User: The target is an ArnR1-like winged helix-turn-helix domain-containing protein from Methanosarcinaceae.

Target sequence: MGFVTGNTNRQKLLEMLASKGDLETSSIAKNMHLAQPSVKRLVEELVEKNLIVEKAGKCSLTELGTTIERKVQNL

Starting nanobody, numbered sequentially along the chain: QVQLVESGGGVVQPGRSLRLSCAASGFTGGIVRSGWYRQAPGKQRELVASITISGSNINYADSVKGRFTISRDNSKNTMYLQMNSLKPEDTAVYYCATVVLDYDTLTVEYHWGQGTQVTVSS

Predicted structure:
């Protein structure tokens, strides 16, 4: 995954969780038009950075993820 | 180090159009959001338009909706503001701004250009 494409997907997922709340990984794949392996890799990256959590097939922002997203939105 | 270079400003008559460009270079983290602010004499700097790196989240000030369009060309790392139907009240210095998120340190940084003057007068 190229640098620009990877960065774009990370921000799109964070924005979606901030605006829509907790989402199942199937909903993430559908809304982002991504294949399951790409969603899995994206989710793993953001979980590793403690920006999101995955529990029972649902993803949500952590407190840190919410704080970062708020800072990004306050340009 | 990040460098933002605005271009495209000028003096035009009411009703005409201008296209502003903001070229970004030298960043060490990822640009996640960019925008245009403007500041008229004696007024506070105000958001005009912003766009995320994905292009999926775009915001406009109410005063410019329907007249201005923000866009990005990620292959050139350049953001644009198409300004149509310009009015005297659009006269201001327009600043390019960008938000950088470093995913390793989780640091959010804000960067600003030097500004480009837009003057709309008959």
């Amino acid at each position: 995954m190229g640098f620009v494409t990877g960065n774009t997907n990370r921000q799109k997922l964070l924005e979606m969780l901030a605006s829509k709340g907790d989402l199942e990984t199937s909903s993430i794949a559908k809304n982002m038009h991504l294949a399951q392996p790409s969603v899995k890799r994206l989710v793993e990256e953001l979980v590793e950075k403690n920006l999101i959590v995955e529990k029972a097939g649902k993803c949500s922002l952590t407190e840190l993820g919410t704080t970062i997203e708020r800072k990004v939105q306050n340009l | 180090q990040v460098q933002l270079v605005e271009s495209g400003g000028g003096v035009v008559q009411p009703g005409r159009s201008l296209r502003l460009s903001c070229a970004a270079s030298g960043f060490t983290g990822g640009i996640v959001r960019s925008g245009w602010y403007r500041q008229a004499p004696g007024k506070q700097r105000e958001l005009v338009a912003s766009i995320t790196i994905s292009g999926s989240n775009i915001n406009y000030a109410d005063s410019v909706k329907g007249r201005f369009t923000i866009s990005r060309d990620n292959s050139k790392n350049t953001m644009y503001l198409q300004m149509n139907s310009l009015k005297p009240e659009d006269t201001a210095v327009y600043y390019c701004a960008t938000v950088v998120l470093d995913y390793d340190t989780l640091t959010v940084e804000y960067h600003w250009g030097q500004g480009t003057q837009v003057t709309v007068s008959s």

Reply: All structures and outcomes here are computed rather than measured, with each effect judged by comparing predicted interfaces.

User: Is the Y103E mutant a stronger or weaker binder than the starting design?

Reply: Weaker, by prediction. In CDR3, Tyr103 packs against the target's Arg10 and Leu51 and hydrogen-bonds to its Gln11. With glutamate, no reliable binding arrangement emerges, probably because a charged side chain cannot replace the ring's broad packing surface.

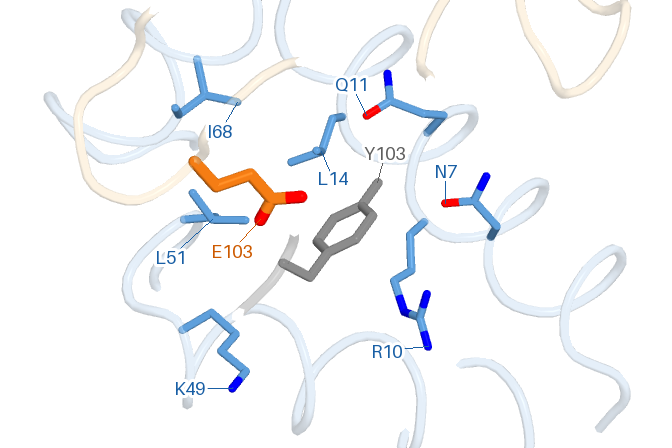
Y103E laid onto the earlier design's pose, with the old side chain gray, the new one orange, and target residues including Arg10, Gln11 and Leu51 blue. In every panel, a dashed line is a polar contact in that particular model; the text goes by what most predictions agree on, which may be fewer bonds.

User: How does R33I affect recognition of the target?

Reply: Predicted recognition looks essentially the same. In CDR1, isoleucine keeps arginine's packing against the target's Val72, Gln73 and Leu75 and adds its Asn74. Contacts gained and lost elsewhere may cancel out.

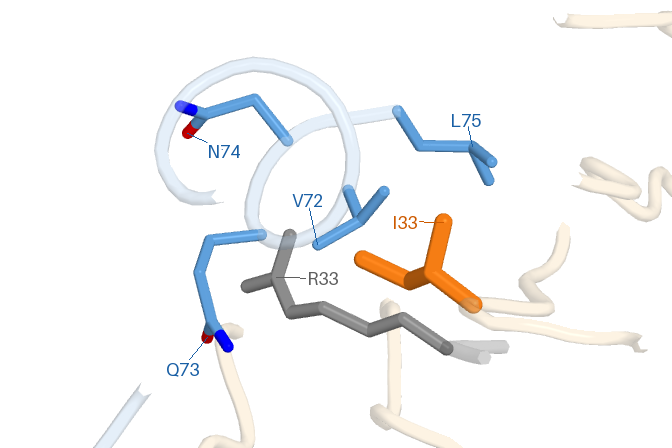
R33I beside target residues Val72 to Leu75.

User: Would swapping the running best for the A97D mutant improve our hit?

Reply: No, it is a predicted setback. Ala97, at the base of CDR3, only grazes Leu75, the target's last residue. Aspartate leaves the binder's placement uncertain, perhaps because a charge is poorly tolerated beside that leucine.

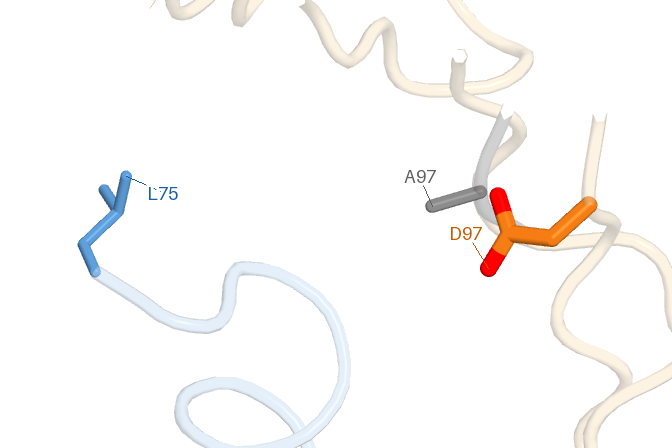
A97D beside target Leu75.

User: Suppose someone swaps in Y110T. Is that an upgrade for binding?

Reply: No, more of a wash in the predictions. Tyr110 in CDR3 hydrogen-bonds to the backbone of target Lys71 and rests against Leu75, whereas threonine hardly reaches that leucine. A new hydrogen bond from binder Ser54 to target Glu15 may compensate.

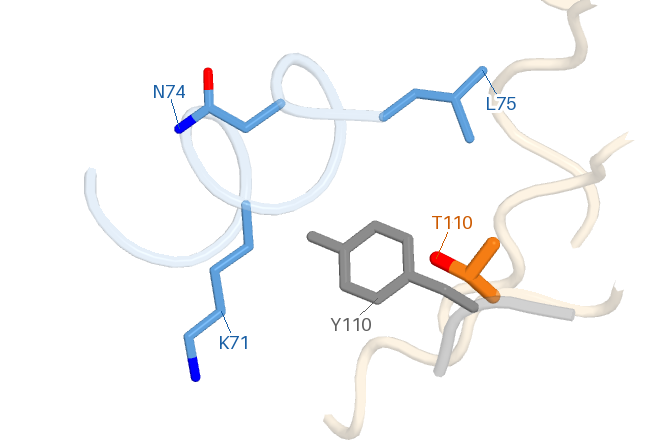
Y110T near target Lys71, Asn74 and Leu75.

User: Weaker or stronger: the binder with T107I?

Reply: Stronger, as modelled, and it becomes the running best. Neither residue at this CDR3 position touches the target consistently, and binder Ile31 loses its backbone hydrogen bond to target Asn7. The contacts do not explain the gain.

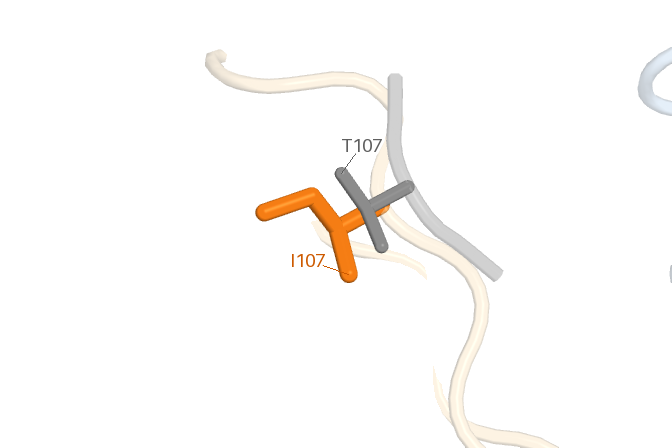
T107I, with no target residue close enough to be drawn.

User: What does T52S do to binding?

Reply: It strengthens predicted binding and is carried forward with T107I. In CDR2, Thr52 merely packs against target Glu15, while serine hydrogen-bonds to it, as binder Ser54 now does. Removing a methyl group may let these hydroxyls approach the glutamate, outweighing binder Arg33's lost hydrogen bonds to the backbone of target Val72 and Gln73.

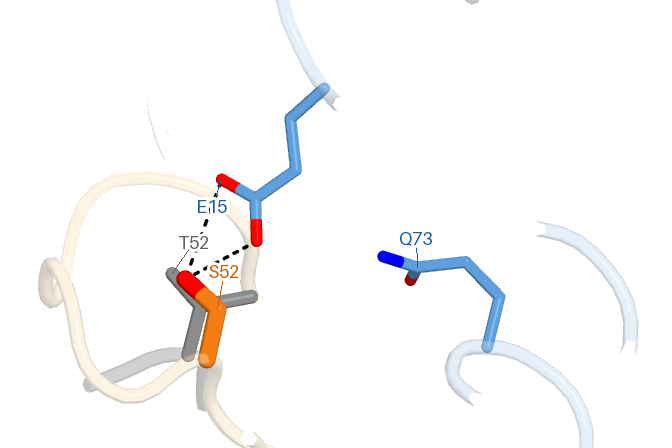
T52S near target Glu15 and Gln73.

User: Is the N57Y mutant stronger or weaker than the running best?

Reply: It is predicted to be weaker. Asn57 in CDR2 only brushes the target's Glu15 and Gln73, and tyrosine packs against both. However, binder Arg33 loses contact with target Val72, and binder Tyr110 loses its bond to target Lys71, so the ring may shift the wider interface.

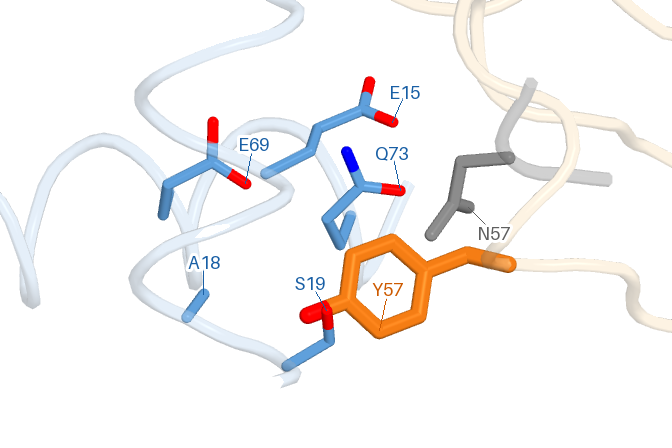
N57Y near target Glu15, Glu69 and Gln73.

User: Could you help me understand the effect of Y103S on recognition?

Reply: Predicted recognition suffers badly. Ser103 makes a backbone hydrogen bond to target Lys49, but tyrosine's contacts with target Arg10, Gln11 and Leu51 disappear. Together with Y103E, this suggests that the site needs a large ring to fill it.

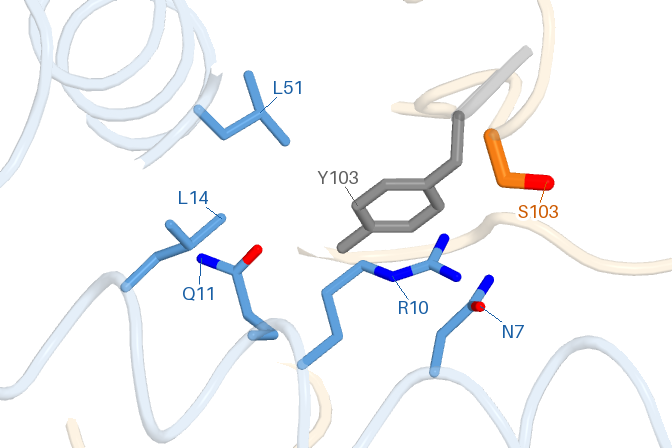
Y103S near target Arg10, Gln11 and Leu51.

User: Would moving to the I31S mutant improve our hit?

Reply: No, it is a lateral change by prediction. In CDR1, serine packs against target Phe3 and bonds with it backbone to backbone, where Ile31's backbone can bond to target Asn7. Such bonds need no particular side chain, which may explain the tolerance.

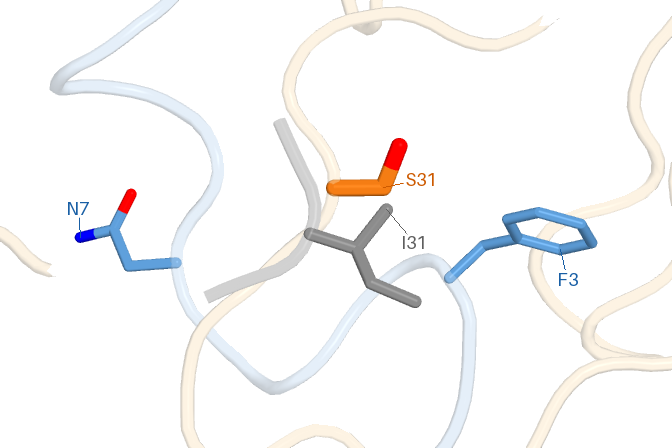
I31S beside target Phe3 and Asn7.

User: Suppose we put in N57R. Would that be an upgrade?

Reply: No, computed binding is about level. Arginine turns asparagine's faint contacts into a hydrogen bond to target Glu15's backbone and packing against target Gln73. Its flexible chain may fit more easily than tyrosine's rigid ring, though the added contacts bring no clear benefit.

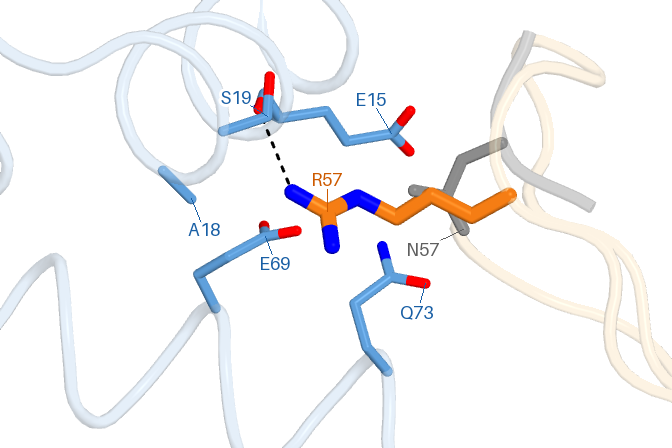
N57R near target Glu15, Glu69 and Gln73.

User: Weaker or stronger with G35L?

Reply: Far weaker, the predictions say. Gly35 in CDR1 scarcely meets target Leu75. Leucine packs against it, but the binder's framework Tyr37 loses both its packing and its hydrogen bond to that residue. The added bulk probably takes up the space where Leu75 sits.

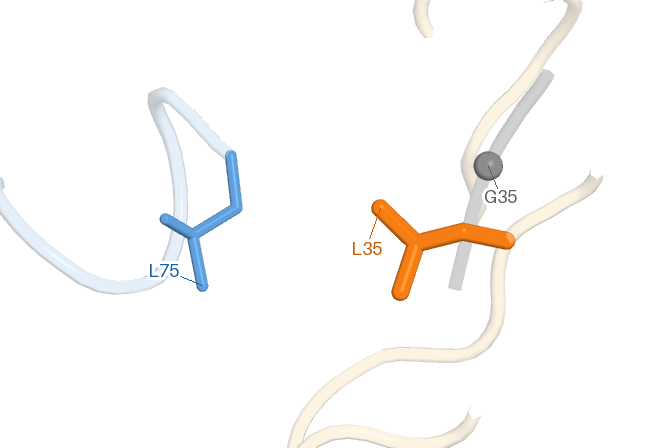
G35L beside target Leu75.

User: What does G30R do to binding?

Reply: Nothing notable; predicted binding holds steady. Gly30 in CDR1 skims the target's Phe3 and Asn7, and arginine skims only Asn7, to which binder Gly29 gains a backbone hydrogen bond. This position seems peripheral enough to accept a long side chain.

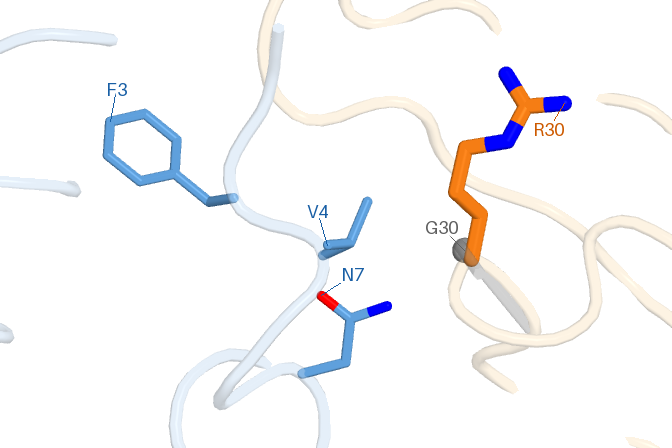
G30R near target Phe3, Val4 and Asn7.

User: Does the V99W mutant bind more strongly or weakly than the running best?

Reply: More weakly, as modelled. Val99 in CDR3 touches both Val72 and Leu75 of the target, while tryptophan keeps only Leu75. Binder Tyr37 also loses its hold on that leucine. New hydrogen bonds form elsewhere, but the large ring appears to disturb a close nonpolar fit.

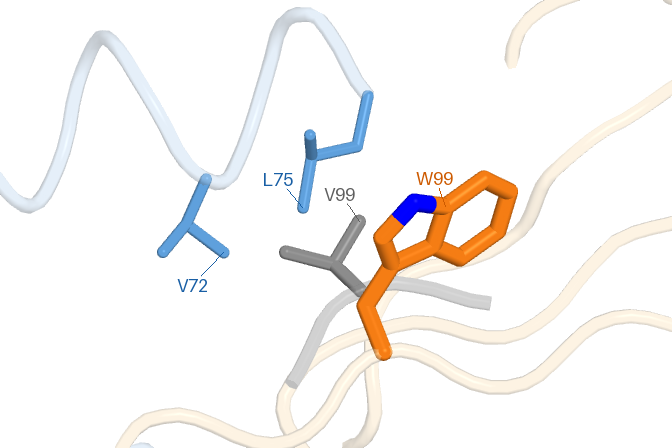
V99W beside target Val72 and Leu75.

User: I wonder how L106D affects recognition of the target.

Reply: Recognition is expected to suffer greatly. Leu106 in CDR3 nestles against the target's Leu51 and Leu64, and with aspartate the binder cannot be placed with confidence. Burying a charge against two leucines is likely too costly.

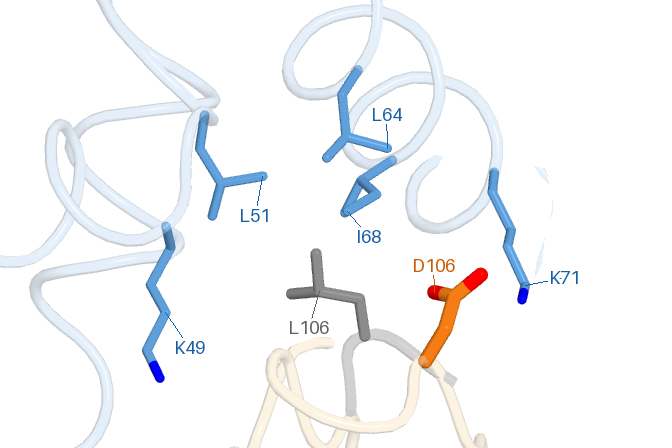
L106D near target Lys49, Leu51 and Leu64.

User: Would replacing the running best with the G35I mutant be an improvement?

Reply: No, it is a large predicted setback. Isoleucine presses against target Leu75, which glycine hardly touches. Binder Tyr37 again loses its contacts there, and binder Val99 parts from target Val72. Both bulky replacements point to a need for empty space at position 35.

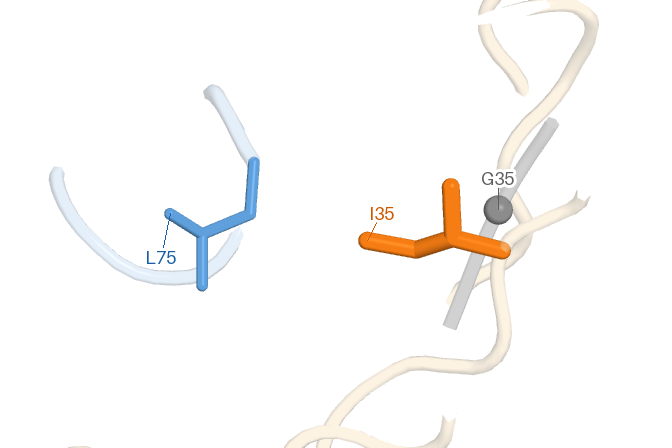
G35I beside target Leu75.

User: Suppose someone swaps in R33Y. Is that an upgrade?

Reply: No, a predicted downgrade. Tyrosine keeps arginine's packing against target Val72 and Gln73 and its hydrogen bond to Gln73, but loses target Leu75. Isoleucine retains that contact and is tolerated, so reaching Leu75 may matter more than charge.

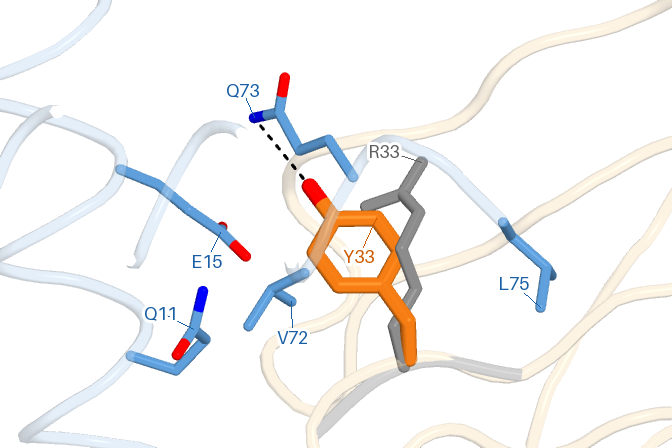
R33Y near target Val72, Gln73 and Leu75.

User: Weaker or stronger: the binder with V32S?

Reply: Stronger by prediction, so the change is kept. Val32 in CDR1 packs against the target's Gln11 and Val72, which serine only brushes. Binder Arg33 loses Val72, but binder Ile31 gains a backbone hydrogen bond to Gln11, and binder Ile53 gains packing against target Thr8 and Lys12. The smaller residue may let both loops settle against this helix.

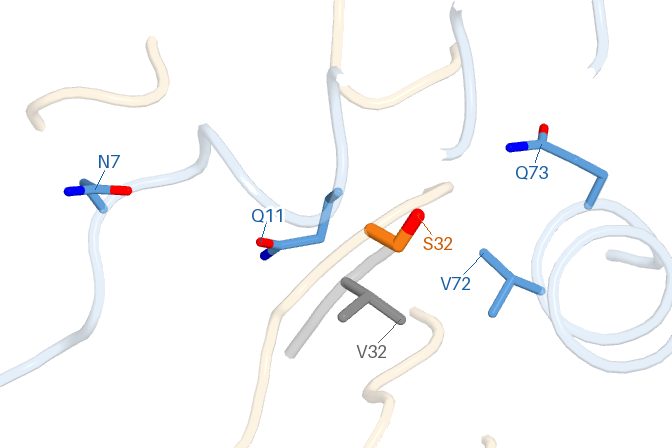
V32S near target Gln11, Val72 and Gln73.

User: Which design is best overall?

Reply: The one combining T107I, T52S and V32S. It is predicted to bind far better than the start, with a confidently modelled interface.

Final sequence: QVQLVESGGGVVQPGRSLRLSCAASGFTGGISRSGWYRQAPGKQRELVASISISGSNINYADSVKGRFTISRDNSKNTMYLQMNSLKPEDTAVYYCATVVLDYDTLIVEYHWGQGTQVTVSS

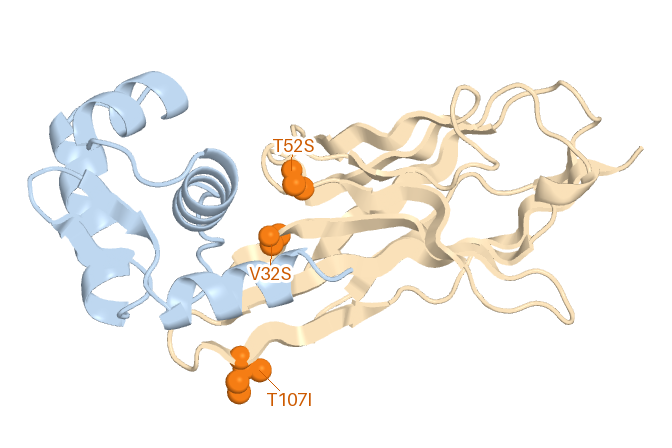
The final complex, with the target pale blue, the binder pale orange, and side chains that differ from the start as orange spheres.

User: What does this target want from a binder?

Reply: The predictions favor nonpolar packing from CDR3: an aromatic ring at 103 against target Arg10, Gln11 and Leu51, leucine at 106 against target Leu51 and Leu64, and a compact valine at 99 against target Val72 and Leu75. Binder Leu101 meets target Ile68 and binder Asp104 forms a salt bridge with target Lys49, though no mutant tests either.

They also favor an open cradle for target Leu75, with binder Gly35 leaving room and binder Arg33, Tyr37 and Val99 surrounding it. Near target Gln11 and Glu15, small polar residues do well at binder positions 32 and 52. Isoleucine is preferred at 107 for reasons the contacts do not reveal.

The changes to avoid, by these predictions, are acidic residues at 97, 103 and 106, loss of the ring at 103, added bulk at 35 and 99, and tyrosine at 33 or 57.